# Designing a nanobody against a bacterial DUF86 protein

The target was a DUF86 domain-containing protein from the bacterial candidate phyla, and the sequence used may be just one domain of it. The site was a largely helical surface with a short connecting loop, offering a mixture of charged, polar and hydrophobic side chains.

Target sequence: MKAAKKDYGVYLHDIVSAIGKIRAYTKESRDLFFKDEKTQDAVIRQFSIVGEAAAKLPSSMKGQYAEIPWKQIIGMRNIIVHDYSEIDLTTIWDTIEKGLPVLEKTVVAMLKNLSK

Starting nanobody: QVQLVESGGGLVQAGGSLRLSCAASGNLSNVFVMGWYRQTPGSQRELVATIEIDGGRYAGNTNYVDSVKGRFTISGDNAKNTVYLQMSSLKPEDTAVYYCNLGKNGPHPWETEQYWGQGTQVTVSS

Structure prediction before any mutation:
Amino acid sequence: MKAAKKDYGVYLHDIVSAIGKIRAYTKESRDLFFKDEKTQDAVIRQFSIVGEAAAKLPSSMKGQYAEIPWKQIIGMRNIIVHDYSEIDLTTIWDTIEKGLPVLEKTVVAMLKNLSK
Amino acid sequence: QVQLVESGGGLVQAGGSLRLSCAASGNLSNVFVMGWYRQTPGSQRELVATIEIDGGRYAGNTNYVDSVKGRFTISGDNAKNTVYLQMSSLKPEDTAVYYCNLGKNGPHPWETEQYWGQGTQVTVSS
Repeated sequence: MKAAKKDYGVYLHDIVSAIGKIRAYTKESRDLFFKDEKTQDAVIRQFSIVGEAAAKLPSSMKGQYAEIPWKQIIGMRNIIVHDYSEIDLTTIWDTIEKGLPVLEKTVVAMLKNLSK
Repeated sequence: QVQLVESGGGLVQAGGSLRLSCAASGNLSNVFVMGWYRQTPGSQRELVATIEIDGGRYAGNTNYVDSVKGRFTISGDNAKNTVYLQMSSLKPEDTAVYYCNLGKNGPHPWETEQYWGQGTQVTVSS
């Protein structure tokens, strides 16, 4: 079943919006993120949104950006939240610093190609 | 750290076939994808075909750009750490330099390392 162009754009915009929220929530400092459970919970929710939106993108679209580790991105919330609701804060912060910029750049490029 | 050696390019008439090979060597731990890209002068490098690496094996999912579906097939040989691109029903618009690509997972989440071959010319005459 072929999804409409608008539907794919919605998921890409959801990813960009979630990344923006993660940066807004955490721009204060790494130290505050590690101490503030409300911020931690908000960030985890935004990673879930990223994963869900990425999972809804067509496999053919994701395949055109094969350099992106889509399986890691989609599965990230399962990696972050372990049994007994333990949270891996170090992995979250590493992803914010190292991973989000790469994903954001790619999603922006995907949006540009979709509007052609 | 990783070396990619392409072979199999050349000149062929429209409707013909070629088989490209890409042999990988060096540190191949954490490789998650290999593939072929192509580029013509004045254009951006275009993805042609990819094959996912699952547990160190080339039996993962494949993906193709629409313009080559049904004509090109990507496959891998685990014993040789080699991927192939079988190109059939070649058209003049398939003329390009073809580059092998290899992606490895990096040390941090969502980071990747990309490696490229030197490229092999494919020319399809009308």

All structures and outcomes here came from computational prediction, and real binding may differ. Residues are numbered sequentially along each chain, without an antibody numbering scheme. Every replacement was made in the nanobody, and each trial was built on and compared with the running best, initially the starting design.

Trial 1. With tyrosine in place of Thr50 in CDR2 and alanine in place of Pro109 in CDR3, the nanobody was predicted to bind much worse. Thr50 had rested against the target's Ala66, whereas tyrosine lay against Gly63. Ala109 gained a backbone hydrogen bond to the target's Asp94, but the nanobody's framework residues Asn63 and Tyr64 lost their hydrogen bonds to the target. The bulky ring may have displaced the framework, though neither replacement was tested alone.

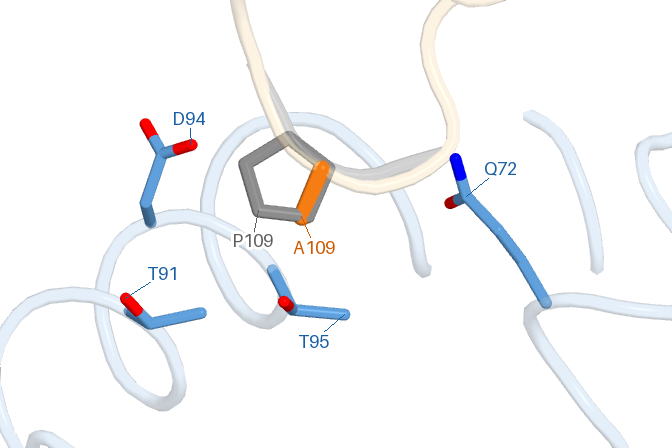
Alanine in place of Pro109 near the target's Gln72, Thr91, Asp94 and Thr95, with the old side chain gray, the new one orange and target residues blue. These views use one predicted model apiece and draw its polar contacts as dashes; the description keeps to bonds found in a majority of the models.

Trial 2. Arginine in place of Phe32 in CDR1 left predicted binding about the same. Phenylalanine had leaned on the target's Glu67. Arginine instead hydrogen-bonded to the backbone of Ala66 and touched Pro69, while the nanobody's Thr50 lost its contact with Ala66. The gains and losses seemed to cancel, and the starting design was kept.

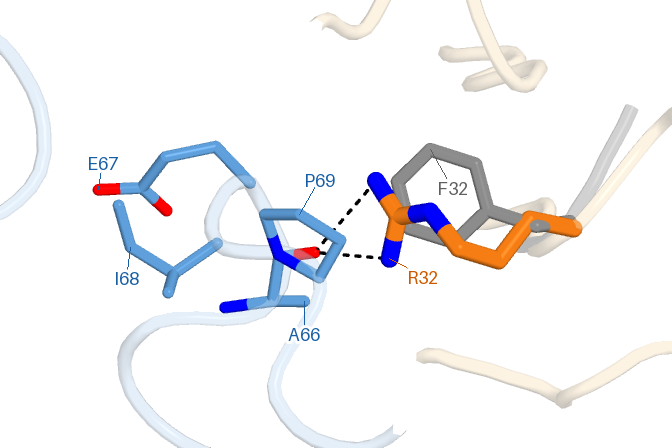
Arginine in place of Phe32, beside target residues Ala66 to Pro69.

Trial 3. Histidine in place of Glu52 in CDR2, tyrosine in place of Trp110 and isoleucine in place of Thr112, both in CDR3, were together expected to hurt badly. No reliable pose emerged. Glu52 had formed a salt bridge with the target's Lys71, Trp110 had nestled among largely hydrophobic helix residues, and Thr112 had hydrogen-bonded to the backbone of Glu67. With all three disturbed, the blame could not be divided.

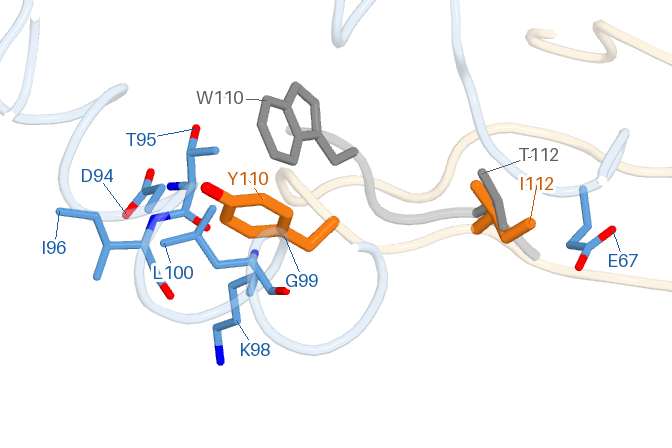
Tyrosine in place of Trp110 and isoleucine in place of Thr112, laid onto the earlier pose near target residues including Glu67, Thr95, Gly99 and Leu100.

Trial 4. A variant with glutamate in place of Thr50 and serine in place of Pro109 was predicted to bind far worse. It could not be placed on the target with confidence. Glutamate brought a charge to a position that had touched the target's nonpolar Ala66, and serine removed a rigid proline that had only grazed the surface around Asp94 and Thr95. Either could have mattered.

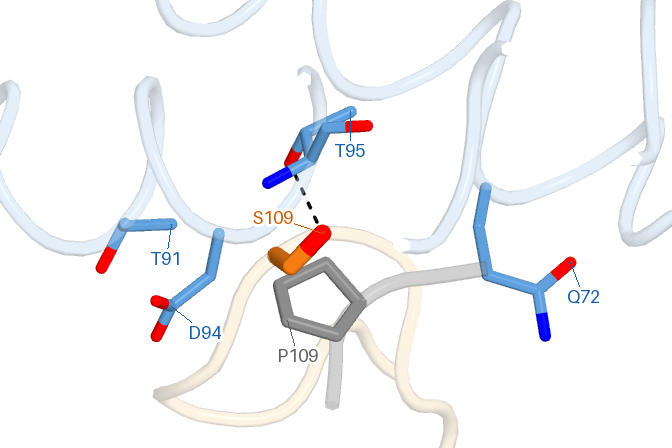
Serine in place of Pro109, with the target's Gln72, Thr91, Asp94 and Thr95.

Trial 5. Tyrosine in place of Phe32, glutamine in place of its CDR1 neighbor Val33 and phenylalanine in place of Trp110 were jointly expected to hurt. Tyr32 hydrogen-bonded to the backbone of the target's Ala66, which Gln33, like valine, only brushed. Phe110 kept most of tryptophan's contacts but no longer reached the target's Phe47 or Leu100, and the nanobody's Asn63 let go of Gly63. A less completely filled pocket was one plausible cause.

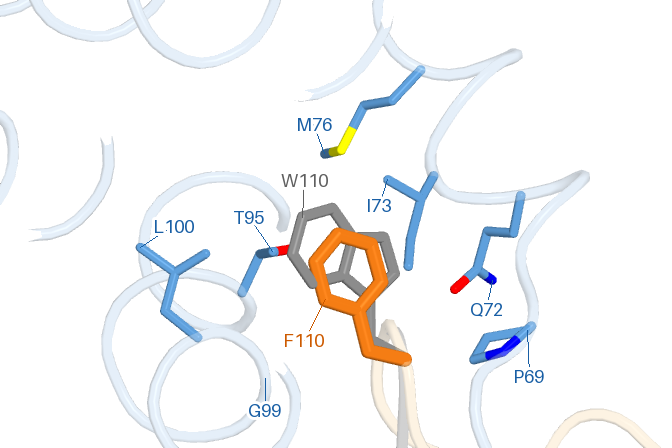
Phenylalanine in place of Trp110, among target residues including Gln72, Ile73, Met76 and Leu100.

Trial 6. Aspartate in place of Glu52 was predicted to bind worse. The salt bridge to the target's Lys71 disappeared, as did the hydrogen bond from the nanobody's Asn63 to the target's Gly63. Aspartate carries the same charge on a side chain one carbon shorter, so reach appeared to matter as well as charge.

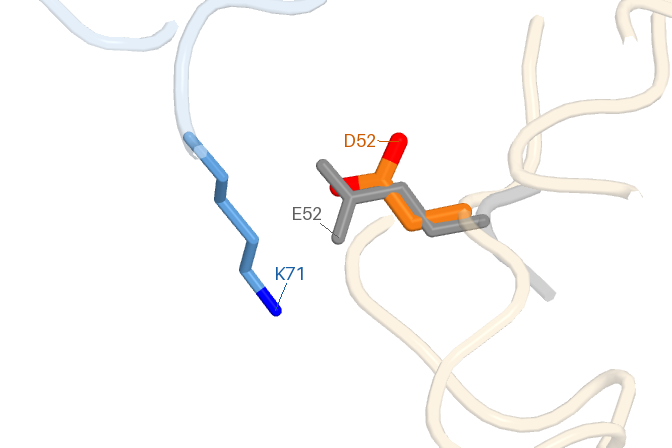
Aspartate in place of Glu52, with the target's Lys71.

Trial 7. On its own, tyrosine in place of Phe32 made no appreciable difference to predicted binding. It traded packing on the target's Glu67 for hydrogen bonds to the backbone of Ala66 and Glu67, while the nanobody's Thr50 and Tyr64 each lost a contact. This pointed to the other replacements, or the combination, as the trouble in trial 5.

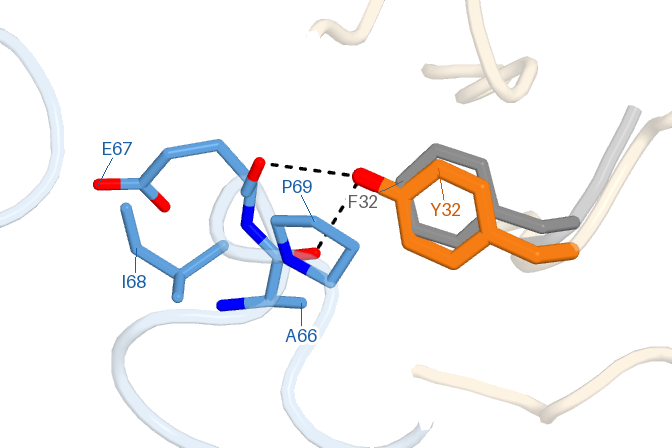
Tyrosine in place of Phe32, beside target residues Ala66 to Pro69.

Trial 8. Serine in place of Thr112 was expected to help, and became the running best. Serine kept the hydrogen bond to the backbone of the target's Glu67 but, lacking threonine's methyl group, no longer pressed on Pro69. The nanobody's Phe32, His108 and Pro109 gained packing on the target's Ile68, Asp94 and Thr95 respectively, although Asn105 lost its hydrogen bond to Gln72. The smaller side chain may have let the loops settle more comfortably.

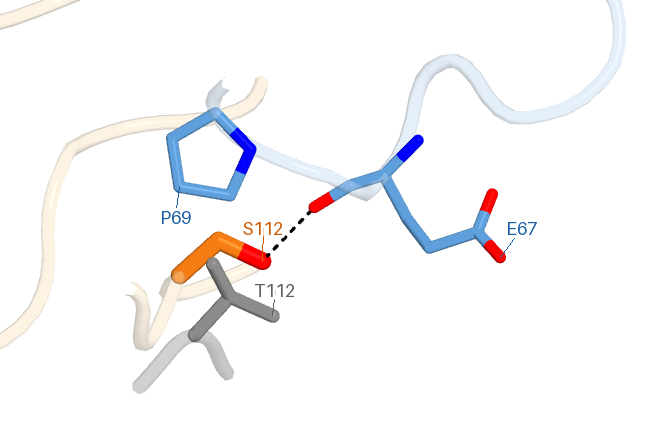
Serine in place of Thr112, with the target's Glu67 and Pro69.

Trial 9. Predicted binding was essentially unchanged with phenylalanine in place of Tyr58 in CDR2. Neither ring made lasting contact with the target, so removing the hydroxyl apparently cost and gained nothing. Tyr58 stayed.

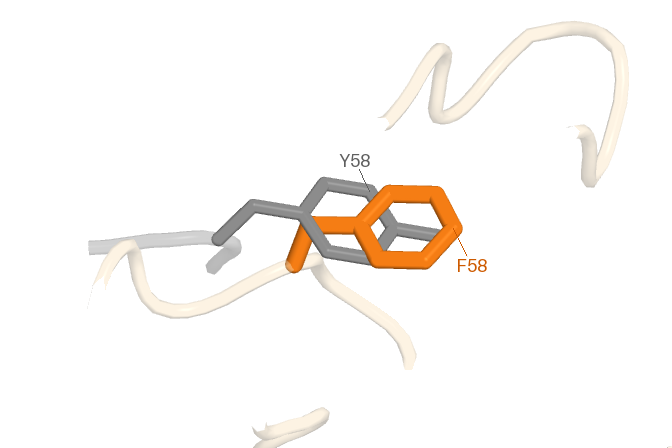
Phenylalanine in place of Tyr58, with no target residue close enough to draw.

Trial 10. Alanine in place of Ile53 in CDR2, paired with glycine in place of Pro107 in CDR3, was expected to hurt. Neither position steadily touched the target, before or after. However, the nanobody's His108 lost a hydrogen bond to the target's Asp94, and Pro109 shifted from Asp94 and Thr95 toward Ile79 and Thr91. The effect seemed indirect, perhaps through a change in the shape of CDR3.

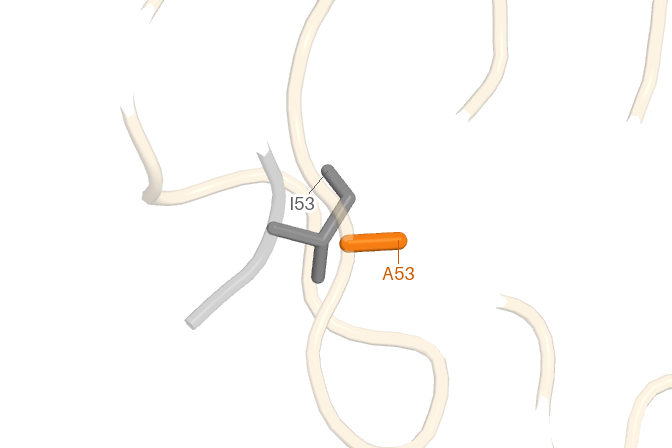
Alanine in place of Ile53, with no target residue near enough to show.

Trial 11. Alanine in place of Ile53, alone, was predicted to bind about as well as the running best and was not kept. The position again stayed clear of the target. The previous setback therefore probably came from Gly107 or from the pairing.

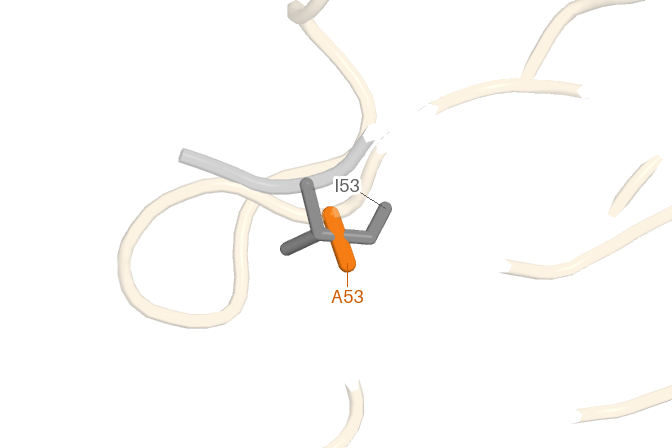
Alanine in place of Ile53, with no target residue within drawing distance.

Trial 12. A CDR3 variant with asparagine in place of Gly103, glycine in place of Pro107 and threonine in place of Glu111 was predicted to bind better. Asn103 rested on the target's Glu67, where glycine had offered no side chain. Thr111 lay against Lys98, whereas glutamate had by then only skimmed Pro69 and Gln72. Gly107 just brushed Asp94, and the nanobody's Val33 gained contact with the target's Ala66. No single replacement could be credited, but Gly107 was evidently tolerable in this company, and all three entered the running best.

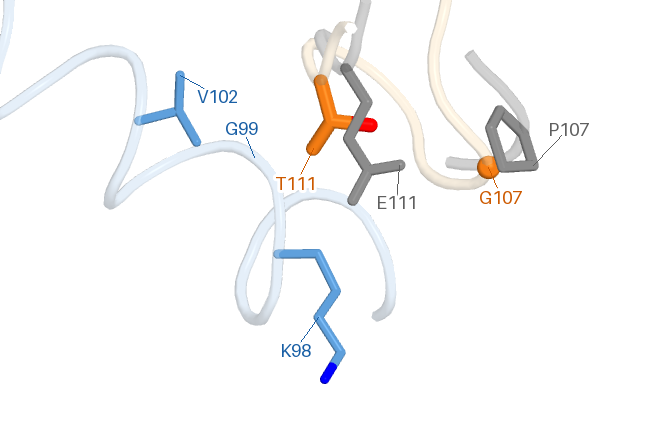
Threonine in place of Glu111 and glycine in place of Pro107, with the target's Lys98, Gly99 and Val102.

Trial 13. Aspartate in place of Asn105 in CDR3 was expected neither to help nor to hurt. Asparagine had been only lightly touching the target's Pro69 and Gln72, and aspartate just grazed Gln72. The new charge found no partner, and Asn105 remained.

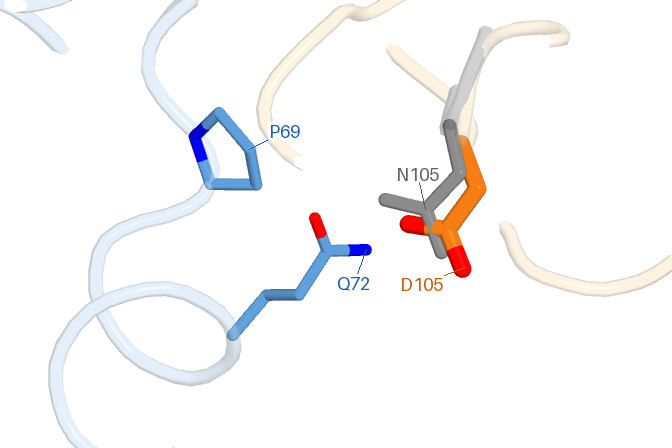
Aspartate in place of Asn105, near the target's Pro69 and Gln72.

Trial 14. Tyrosine in place of Phe32, tried on the current running best, was predicted to bind worse. Phenylalanine now lay across the target's Glu67, Ile68 and Pro69. Tyrosine kept the last two contacts and exchanged the first for a hydrogen bond to the Glu67 backbone. The same replacement had been neutral in trial 7, so its effect seemed to depend on its surroundings, though the contacts did not clearly explain the loss.

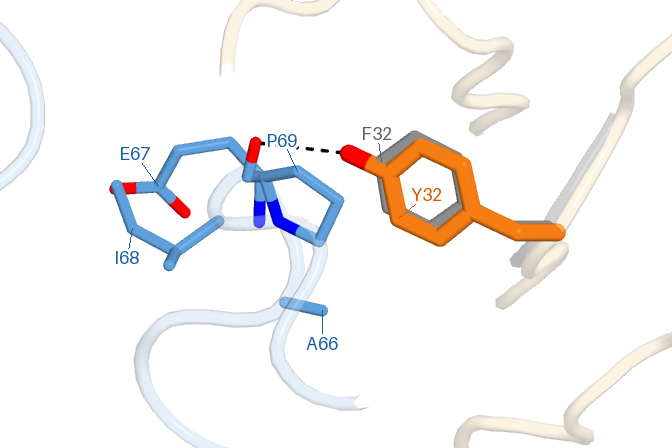
Tyrosine in place of Phe32, alongside the target's Ala66, Glu67, Ile68 and Pro69.

Trial 15. Aspartate in place of Trp110 was expected to hurt severely. The model found no dependable pose. Tryptophan had filled a pocket lined by the target's Phe47, Val50, Ile73, Met76, Leu100 and Leu103, among others. A small, charged side chain would leave that space mostly empty and be costly to bury, which suggested that Trp110 anchored the interface.

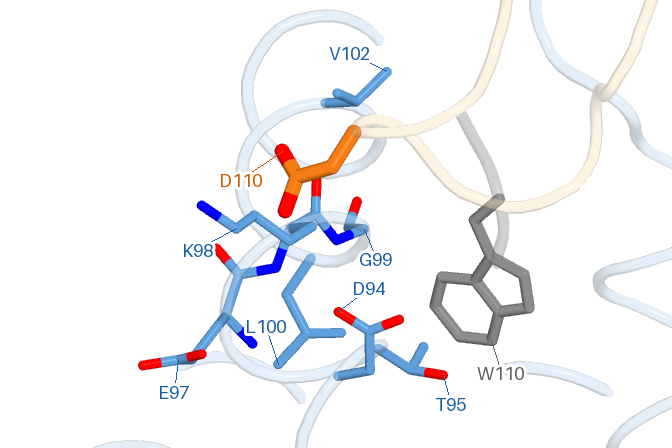
Aspartate in place of Trp110, laid onto the earlier pose near target residues including Thr95, Lys98, Gly99 and Leu100.

Trial 16. With leucine in place of Glu52, the nanobody was predicted to bind far worse. Its position on the target again became uncertain. Leucine cannot form a salt bridge with the target's Lys71. Together with the aspartate result, this suggested a need for both a negative charge and the length to deliver it.

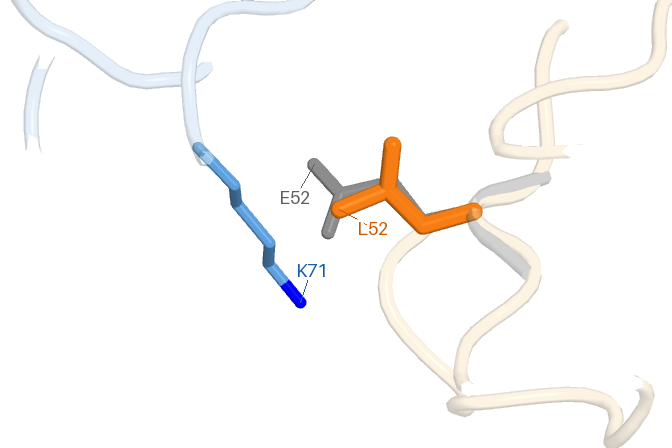
Leucine in place of Glu52, laid onto the earlier pose beside the target's Lys71.

Trial 17. Isoleucine in place of Phe32, with threonine in place of Ser112, was expected to hurt. Isoleucine touched only the target's Pro69, giving up Glu67 and Ile68. Thr112 kept the hydrogen bond to Glu67 and pressed on Pro69 again, while the nanobody's Asn103 lost its contact with Glu67. Both the missing ring and the reversal of trial 8 could have contributed.

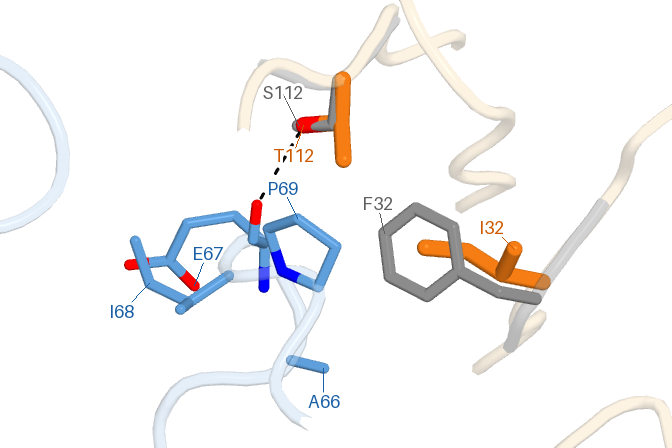
Isoleucine in place of Phe32 and threonine in place of Ser112, beside target residues Ala66 to Pro69.

Trial 18. Leucine in place of Asn105 and tyrosine in place of Gly107 gave a design predicted to bind better, and both were kept. Leucine packed against the target's Pro69, a nonpolar ring that asparagine had only brushed. Tyr107 made no lasting target contact. The new hydrophobic contact was the more visible explanation, but tyrosine could also have helped by restricting the loop's flexibility.

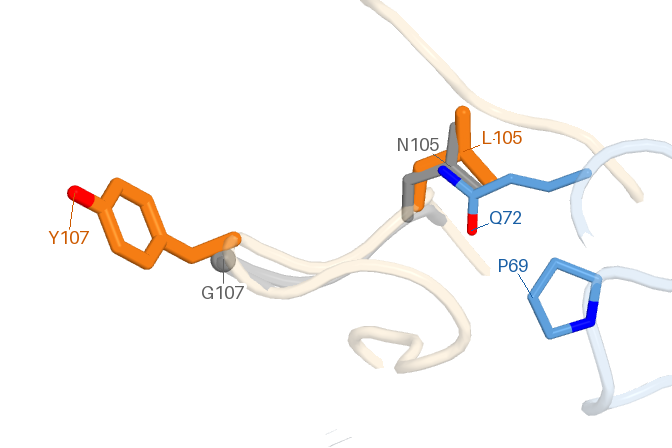
Leucine in place of Asn105 and tyrosine in place of Gly107, with the target's Pro69 and Gln72.

That variant was the best overall, with a confidently modelled interface, and was predicted to bind far better than the starting nanobody. It differed only in CDR3, carrying Asn103, Leu105, Tyr107, Thr111 and Ser112.

Final nanobody: QVQLVESGGGLVQAGGSLRLSCAASGNLSNVFVMGWYRQTPGSQRELVATIEIDGGRYAGNTNYVDSVKGRFTISGDNAKNTVYLQMSSLKPEDTAVYYCNLNKLGYHPWTSEQYWGQGTQVTVSS

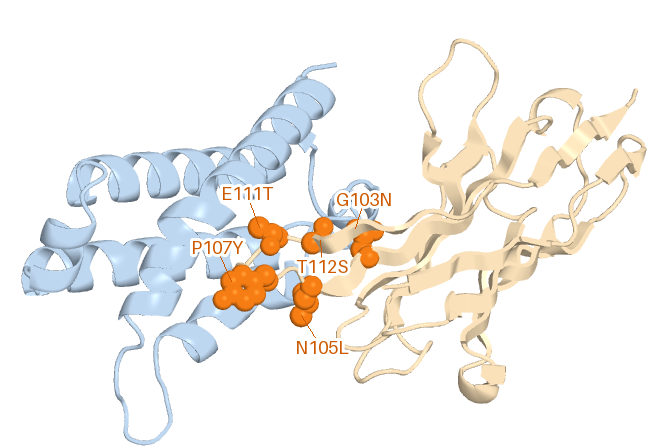
The whole final complex, with the target pale blue, the nanobody pale orange and the side chains that differ from the start as orange spheres.

For this target, the predictions favored a large aromatic side chain at nanobody position 110, with tryptophan filling the pocket between the helices. They also favored glutamate at 52, reaching the target's Lys71, which the nanobody's Asp54 also paired with in the final model. Along the target's loop from Ala66 to Pro69, they favored phenylalanine at nanobody position 32 and a small hydroxyl side chain, serine, at 112. Asn103 and the hydrophobic Leu105 added contact there, though each arrived with other replacements. The nanobody's His108 and Pro109 held the helix around Asp94, while Thr50 and framework residues Leu47 and Asn63 met the target from Gly63 to Ala66.

The predictions argued against shrinking or charging the side chain at 110, and against shortening or neutralizing the acid at 52. Replacing Thr50 and Pro109 together also fared poorly, while trimming Ile53 or Tyr58, away from the target, brought no expected gain.